Q: The target is a DUF2977 domain-containing protein from Lactobacillaceae.

Target sequence: MKIKVDSKGKIIGYVLIGDNPDYDTAVDINTLPEDFFDNFSPEYYLFVNGNVVTNPNYVTPVEPTPDSGPTAEQESLTAMAQQMADQQQHIASLEKALTALAQGGTKS

Starting minibinder, 88 residues: SSYYRVASTRRTLQRNQRVLAKVRREGKSPLSQAEIDMLERFLDEAERRLNEAEAAGDGNNLAVISADTVPKPMIKLLAKFLKIVQAQ

The predicted pose of the binder on its target:
Amino acid sequence: MKIKVDSKGKIIGYVLIGDNPDYDTAVDINTLPEDFFDNFSPEYYLFVNGNVVTNPNYVTPVEPTPDSGPTAEQESLTAMAQQMADQQQHIASLEKALTALAQGGTKS
Amino acid sequence: SSYYRVASTRRTLQRNQRVLAKVRREGKSPLSQAEIDMLERFLDEAERRLNEAEAAGDGNNLAVISADTVPKPMIKLLAKFLKIVQAQ
Repeated sequence: MKIKVDSKGKIIGYVLIGDNPDYDTAVDINTLPEDFFDNFSPEYYLFVNGNVVTNPNYVTPVEPTPDSGPTAEQESLTAMAQQMADQQQHIASLEKALTALAQGGTKS
Repeated sequence: SSYYRVASTRRTLQRNQRVLAKVRREGKSPLSQAEIDMLERFLDEAERRLNEAEAAGDGNNLAVISADTVPKPMIKLLAKFLKIVQAQ
């Protein structure tokens, strides 16, 4: 797993699969906080001495205006996630994960 | 450049596919059969997207899983699997 860390130690993003030169800091996925993937938002976590910790100074951002369009990378990820969600609806045997997805897909 | 990103991403994807095939064969993992099937479908789709990006000359990292629109149960499944890959 790779992360992007700013000059102040704030974690801006992460990559699970793939390679991106902006995401050059390696992290052992077993060392992450249990809630990392539930709560992740840019700057919510710090990378301190090789550890991922909650940022005590985190301020929830004001919701941006819709004049910012998605990047080509974001559009590809969105399309992949939508296609996976459609396939999940056709897979009746995935009750544990897909039922949770259908009930809680927008909860932070 | 974009071709280095495609080659690196393909190597990572192929490693994950090999580990998932081993997990299915051996049956000695915390993953259910349903979870293995979902991971296989995801990796197959990621490969298809990677092949399309390579053909179009747009090799930016298509497998980045951090978008707000990705379902969190799927992110958690991927994270669970990547912990298994790291233990190999």

A: All structures and binding outcomes here are computational predictions, not experimental measurements.

Q: The first round puts V64→N into the binder's strand. What happens?

A: It ranks about the same as the start, which remains the running best. A branched hydrocarbon gives way to a polar amide, but neither design is placed reliably on the target, so there are no contacts to compare.

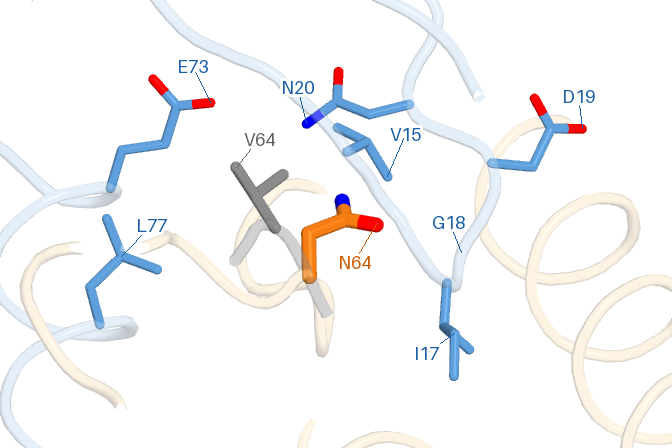
V64→N, with the old side chain in gray, the new one in orange and target residues, including I17, G18 and D19, in blue. In every panel, a dashed line is a polar contact in that particular model; the text counts only contacts that most of the models share.

Q: What about F42→Y in the binder's second helix, with K72→Y in its third?

A: Predicted affinity is essentially unchanged, and neither mutation is kept. One adds a hydroxyl to a ring, and the other trades a positive charge for an aromatic group. Where the binder sits is still uncertain.

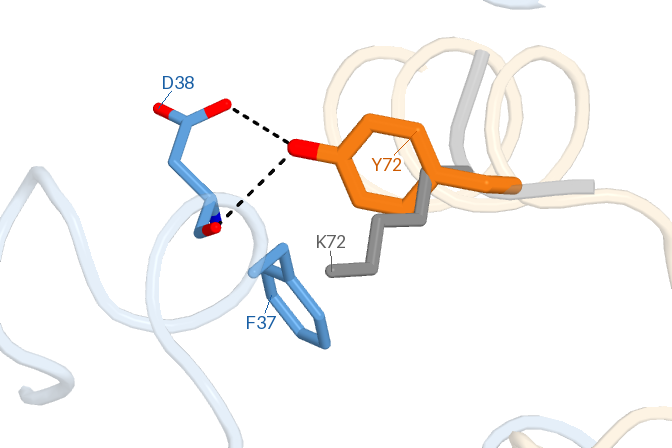
K72→Y, with target F37 and D38.

Q: How do T69→S in a binder loop and K76→S in the third helix fare?

A: The pair ranks lower than the start and is dropped. Serine removes a methyl group at 69 and a long, charged, helix-friendly side chain at 76. Without a dependable model of either complex, the cause stays open.

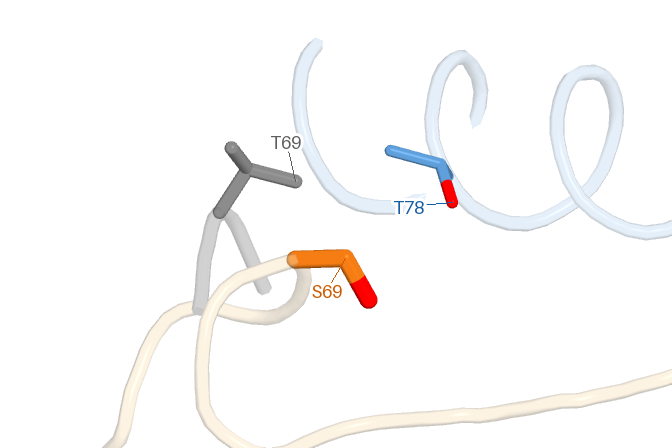
T69→S, with target T78.

Q: Back on the binder's strand, what does V64→L do?

A: It is predicted to bind better and becomes the running best. The binder now has a credible placement on the target, although its L64 makes no consistent contact there. Leucine reaches farther than valine while staying hydrophobic, but no direct interaction explains the gain.

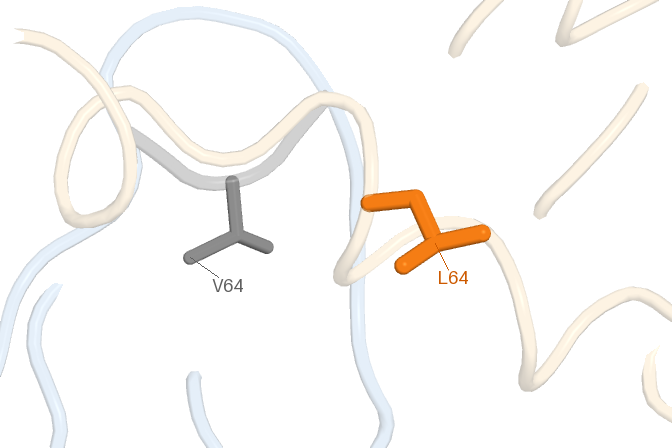
V64→L, with no target residue near enough to be drawn.

Q: Next come D68→F in a binder loop and A79→W in the third helix. What is the result?

A: Predicted affinity falls, so both are discarded. Binder F68 lies against target P42, where aspartate had no lasting partner. W79 keeps alanine's contact with target F37, adds target I29 and E34, and hydrogen-bonds to the I29 backbone. However, the binder moves, separating its N60 from target P21 and its K83 from target I29. The large rings may gain their contacts at the expense of the overall fit.

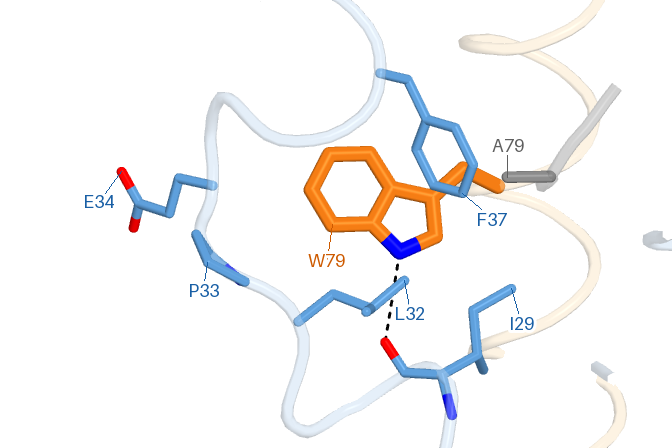
A79→W, with target I29, E34 and F37.

Q: And R41→V in the second helix, together with A79→M?

A: This is a far poorer predicted binder, and the running best stands. Beforehand, binder R41 only grazes target M84, while A79 rests on target F37. Afterward, the complex has no reliable arrangement. Both variants that enlarge position 79 lose ground, suggesting limited room, though each carries another mutation.

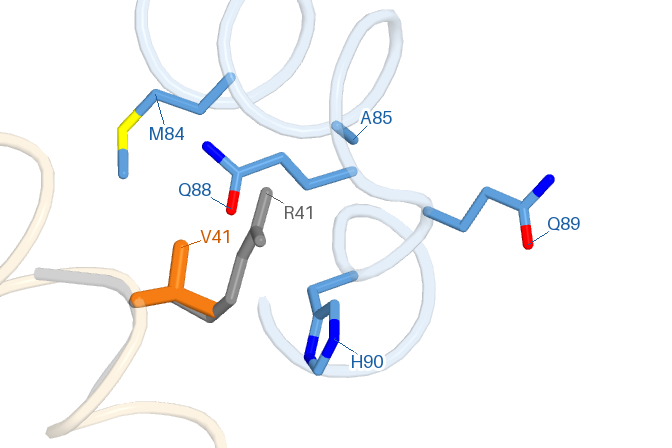
R41→V, with target M84, A85 and Q88.

Q: What comes of A63→G alone, in the strand?

A: It ranks lower and is set aside. Binder A63 has no persistent target contact, yet with glycine the binder's placement becomes uncertain. Glycine makes a backbone more flexible, which may unsettle the strand.

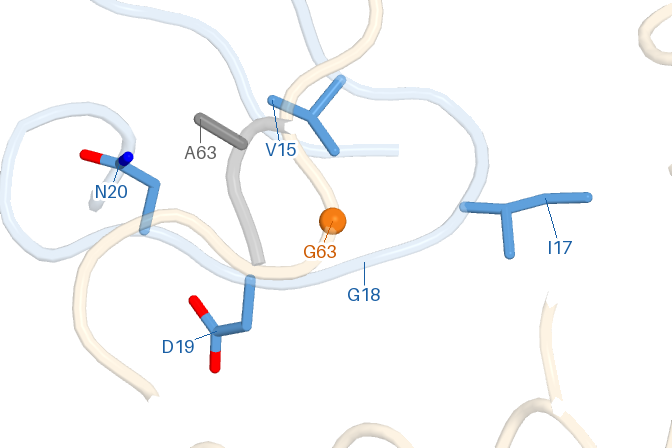
A63→G, with target V15, I17 and N20.

Q: Suppose that position takes A63→N, alongside F42→L in the second helix?

A: Predicted affinity rises sharply, and both join V64→L in the running best. Unlike alanine, binder N63 touches target V15 and N20 and hydrogen-bonds to N20, a natural pairing of two amides. Position 42 gives up a marginal contact with target M84. As the binder repositions, its L64 meets target G18 and its L78 meets target I17, while its N60 leaves target P21. The hydrogen bond plausibly helps, but the two mutations' effects cannot be separated.

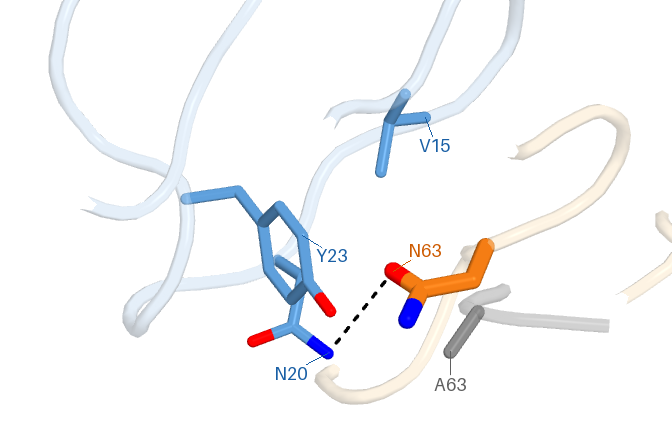
A63→N, with target V15, N20 and Y23.

Q: What about I65→V in the strand and M74→V in the third helix?

A: The variant is predicted to bind worse and is not kept. Binder V65 preserves isoleucine's backbone hydrogen bonds with target L16 and I17, and still leans on I17. Position 74 switches from target L94 to M84. That switch, or valine's poor fit to helices, could be responsible.

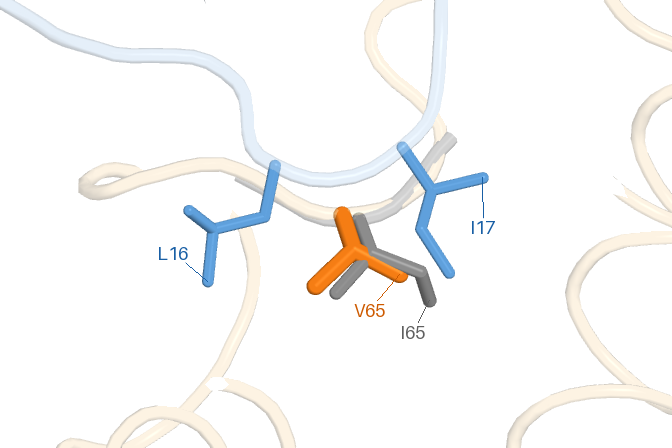
I65→V, with target L16 and I17.

Q: How does the binder respond to N63→E?

A: It ranks lower, so asparagine stays. Glutamate contacts and hydrogen-bonds to target Y23, but abandons target V15 and N20, including the hydrogen bond to N20. The longer, charged side chain seems to suit this spot less well than a short neutral amide.

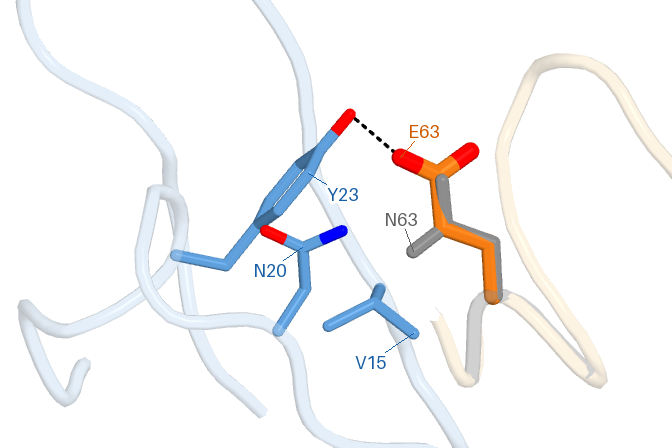
N63→E, with target V15, N20 and Y23.

Q: This round pairs R5→V in the first helix with L64→A in the strand. What follows?

A: Predicted affinity drops steeply, and both are rejected. Binder R5 lies against target D19 and P21 and forms a salt bridge with D19, whereas V5 has a backbone hydrogen bond with target L16 instead. Binder L64 covers target I17 and G18 and bonds to the I17 backbone, while A64 holds no contact. Binder N61 also loses target N20, and binder L62 loses target G18 and D19. Removing a charge pair and a hydrophobic side chain together appears to disrupt the strand pairing.

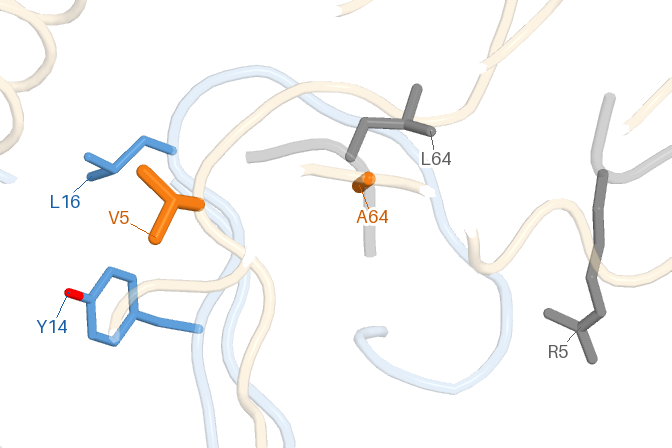
R5→V and L64→A, with target Y14 and L16.

Q: What do I75→M and L78→V, both in the third helix, do?

A: The ranking hardly moves, and the running best is unchanged. Binder M75 retains target Y14 and L16 but loses F37, and V78 retains target L16 but loses I17. The binder shifts, and its L13 also leaves target I17. This hydrophobic patch apparently tolerates some repacking.

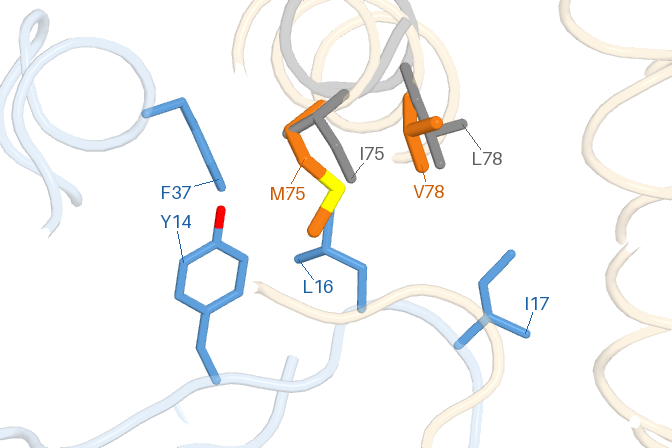
I75→M and L78→V, with target Y14, L16, I17 and F37.

Q: And R41→T in the second helix with I75→A in the third?

A: This design ranks far higher and becomes the running best. Position 41 has no regular target partner before or after. Binder A75 touches only target Y14, where isoleucine also reached L16 and F37. The binder resettles, bringing its K76, A79 and K83 against target F37, I29 and N30, respectively. Its N63 leaves target V15, and its K72 loses a hydrogen bond to the target D38 backbone. A smaller residue at 75 may let the helix seat better, though T41 could also contribute.

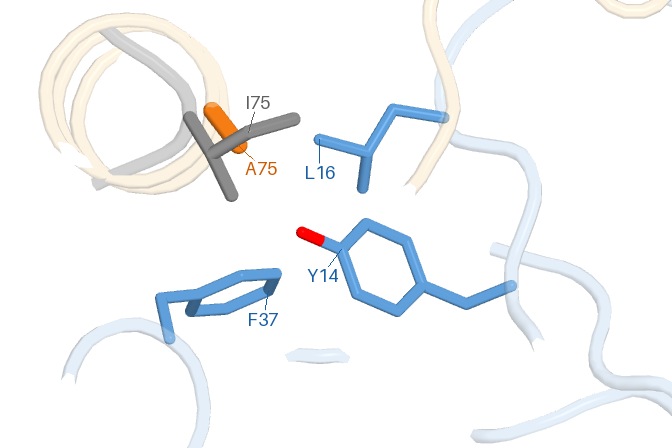
I75→A, with target Y14, L16 and F37.

Q: What does I65→V do on its own?

A: Predicted binding is about level, so isoleucine remains. Despite some movement of the binder, valine keeps the backbone bonds to target L16 and I17 and the packing against I17, and now also rests on L16. This hints that M74→V caused the earlier decline, although the surrounding design has since changed.

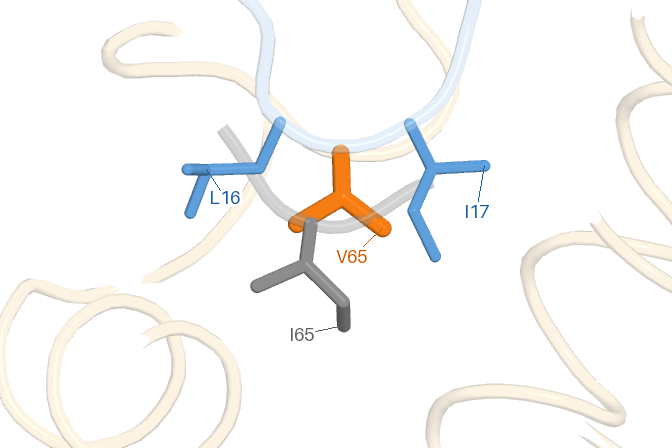
I65→V, with target L16 and I17.

Q: How about N61→R, in the loop before the strand, with N63→L?

A: The variant ranks alongside the running best without replacing it. Both binder asparagines lose their hydrogen bonds to target N20. R61 merely brushes target D19 and N20, while L63 spreads across target V15, N20 and Y23. Binder T9 and L64 lose touch with target G18. Leucine's broader packing may offset these losses, so the bonds to N20 do not look indispensable.

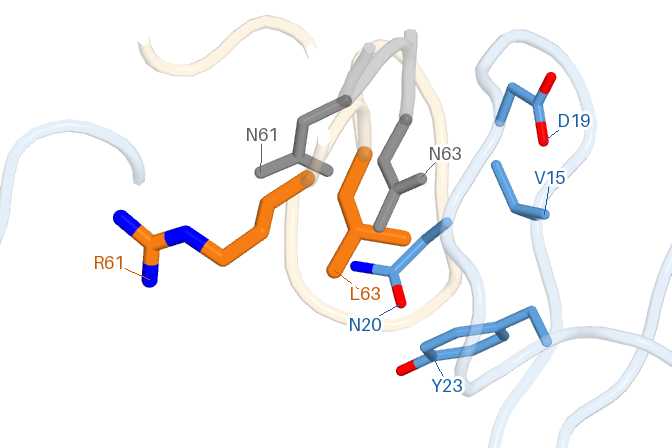
N61→R and N63→L, with target V15, D19, N20 and Y23.

Q: What is the effect of L64→I in the strand?

A: Predicted affinity holds roughly steady, and leucine is retained. The binder adjusts its position, but isoleucine makes the same backbone bond to target I17 and sits against target I17 and G18. Either isomer seems to supply enough hydrophobic bulk.

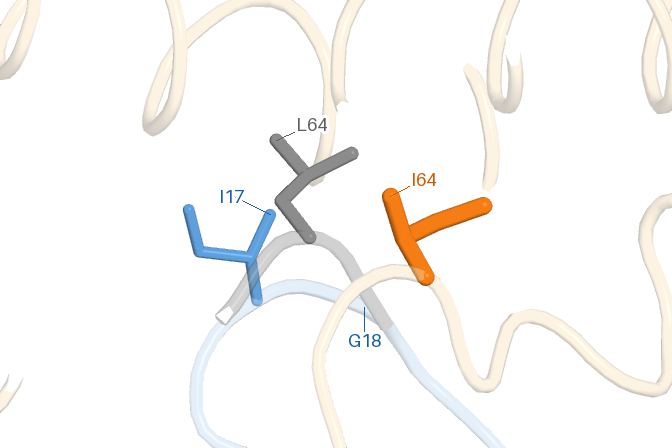
L64→I, with target I17 and G18.

Q: What happens with the binder's D37→F in the second helix and K72→T in the third?

A: The result is a poorer predicted binder, so neither is adopted. The new phenylalanine reaches target I91, where aspartate had no stable contact. Binder T72 meets target F37 but lacks lysine's hydrogen bond to the target F40 backbone. Binder N63 and A75 gain target V15 and F37, respectively. Losing lysine's long polar reach may outweigh the extra packing, but either mutation could be the cause.

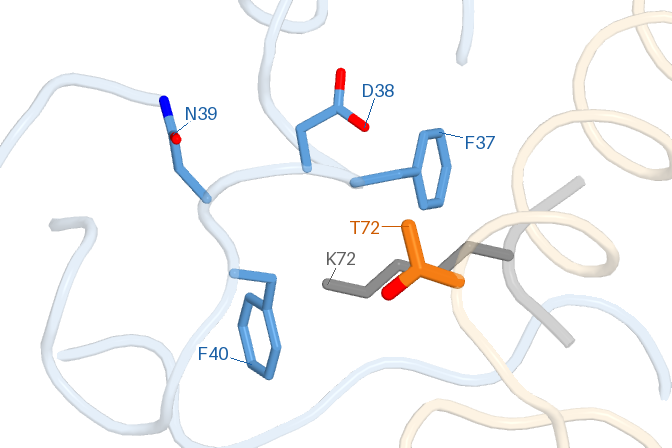
K72→T, with target F37, D38, N39 and F40.

Q: And the binder's D37→Y, combined with L78→I in the third helix?

A: It is predicted to bind about equally well, and the running best stays. Binder Y37 picks up target Q88, while I78 keeps leucine's contacts with target L16 and I17. Binder N63 adds packing with target V15, and binder I65 with target L16. The added contacts bring no clear benefit.

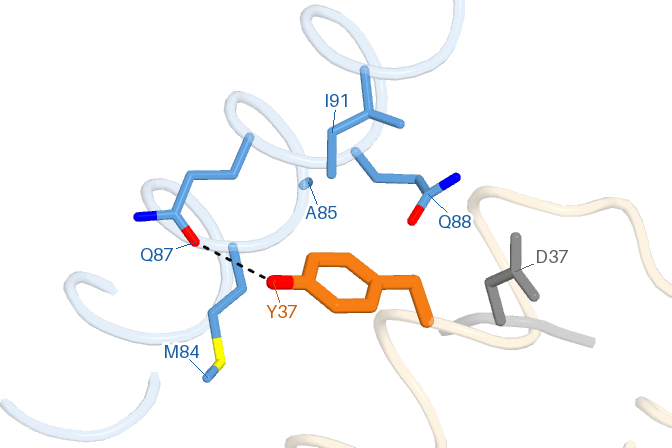
D37→Y, with target M84, Q88 and I91.

Q: Which design is best overall?

A: The one carrying R41→T, F42→L, A63→N, V64→L and I75→A. It ranks far higher than the start, and its interface is modelled with confidence.

Its sequence: SSYYRVASTRRTLQRNQRVLAKVRREGKSPLSQAEIDMLETLLDEAERRLNEAEAAGDGNNLNLISADTVPKPMAKLLAKFLKIVQAQ

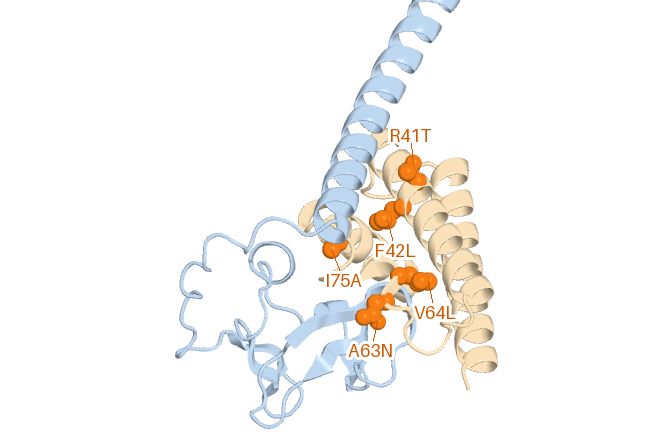
The whole final complex, with the target pale blue, the binder pale orange and side chains that differ from the start as orange spheres.

Q: What does this target want from a binder?

A: The predictions favor a strand that pairs with the target's Y14 to D19 stretch, through backbone hydrogen bonds from binder L62, L64, I65 and A67. Leucine or isoleucine suits position 64, and isoleucine or valine suits 65. Binder N61 and N63 hydrogen-bond to target N20, although arginine and leucine together do about as well. Binder R5 supplies a positive charge opposite target D19.

They also favor a third helix that covers target Y14, L16, I17, I29 and F37, using small alanines at binder 75 and 79 and larger aliphatic residues at 78 and 82. Long polar side chains line the edge: binder K72 bonds to the target F40 backbone, K76 pairs with target D38, K83 lies along target I29 and N30, and Q86 bonds to target D28.

The predictions argue against glycine or glutamate at binder 63. With less certainty, because the mutations come in pairs, they disfavor bulk at 79, valine at 74, shortening K72 or K76, and trimming R5 and L64 together. How the strand and helix sit appears to matter more than how much of the target any one side chain touches.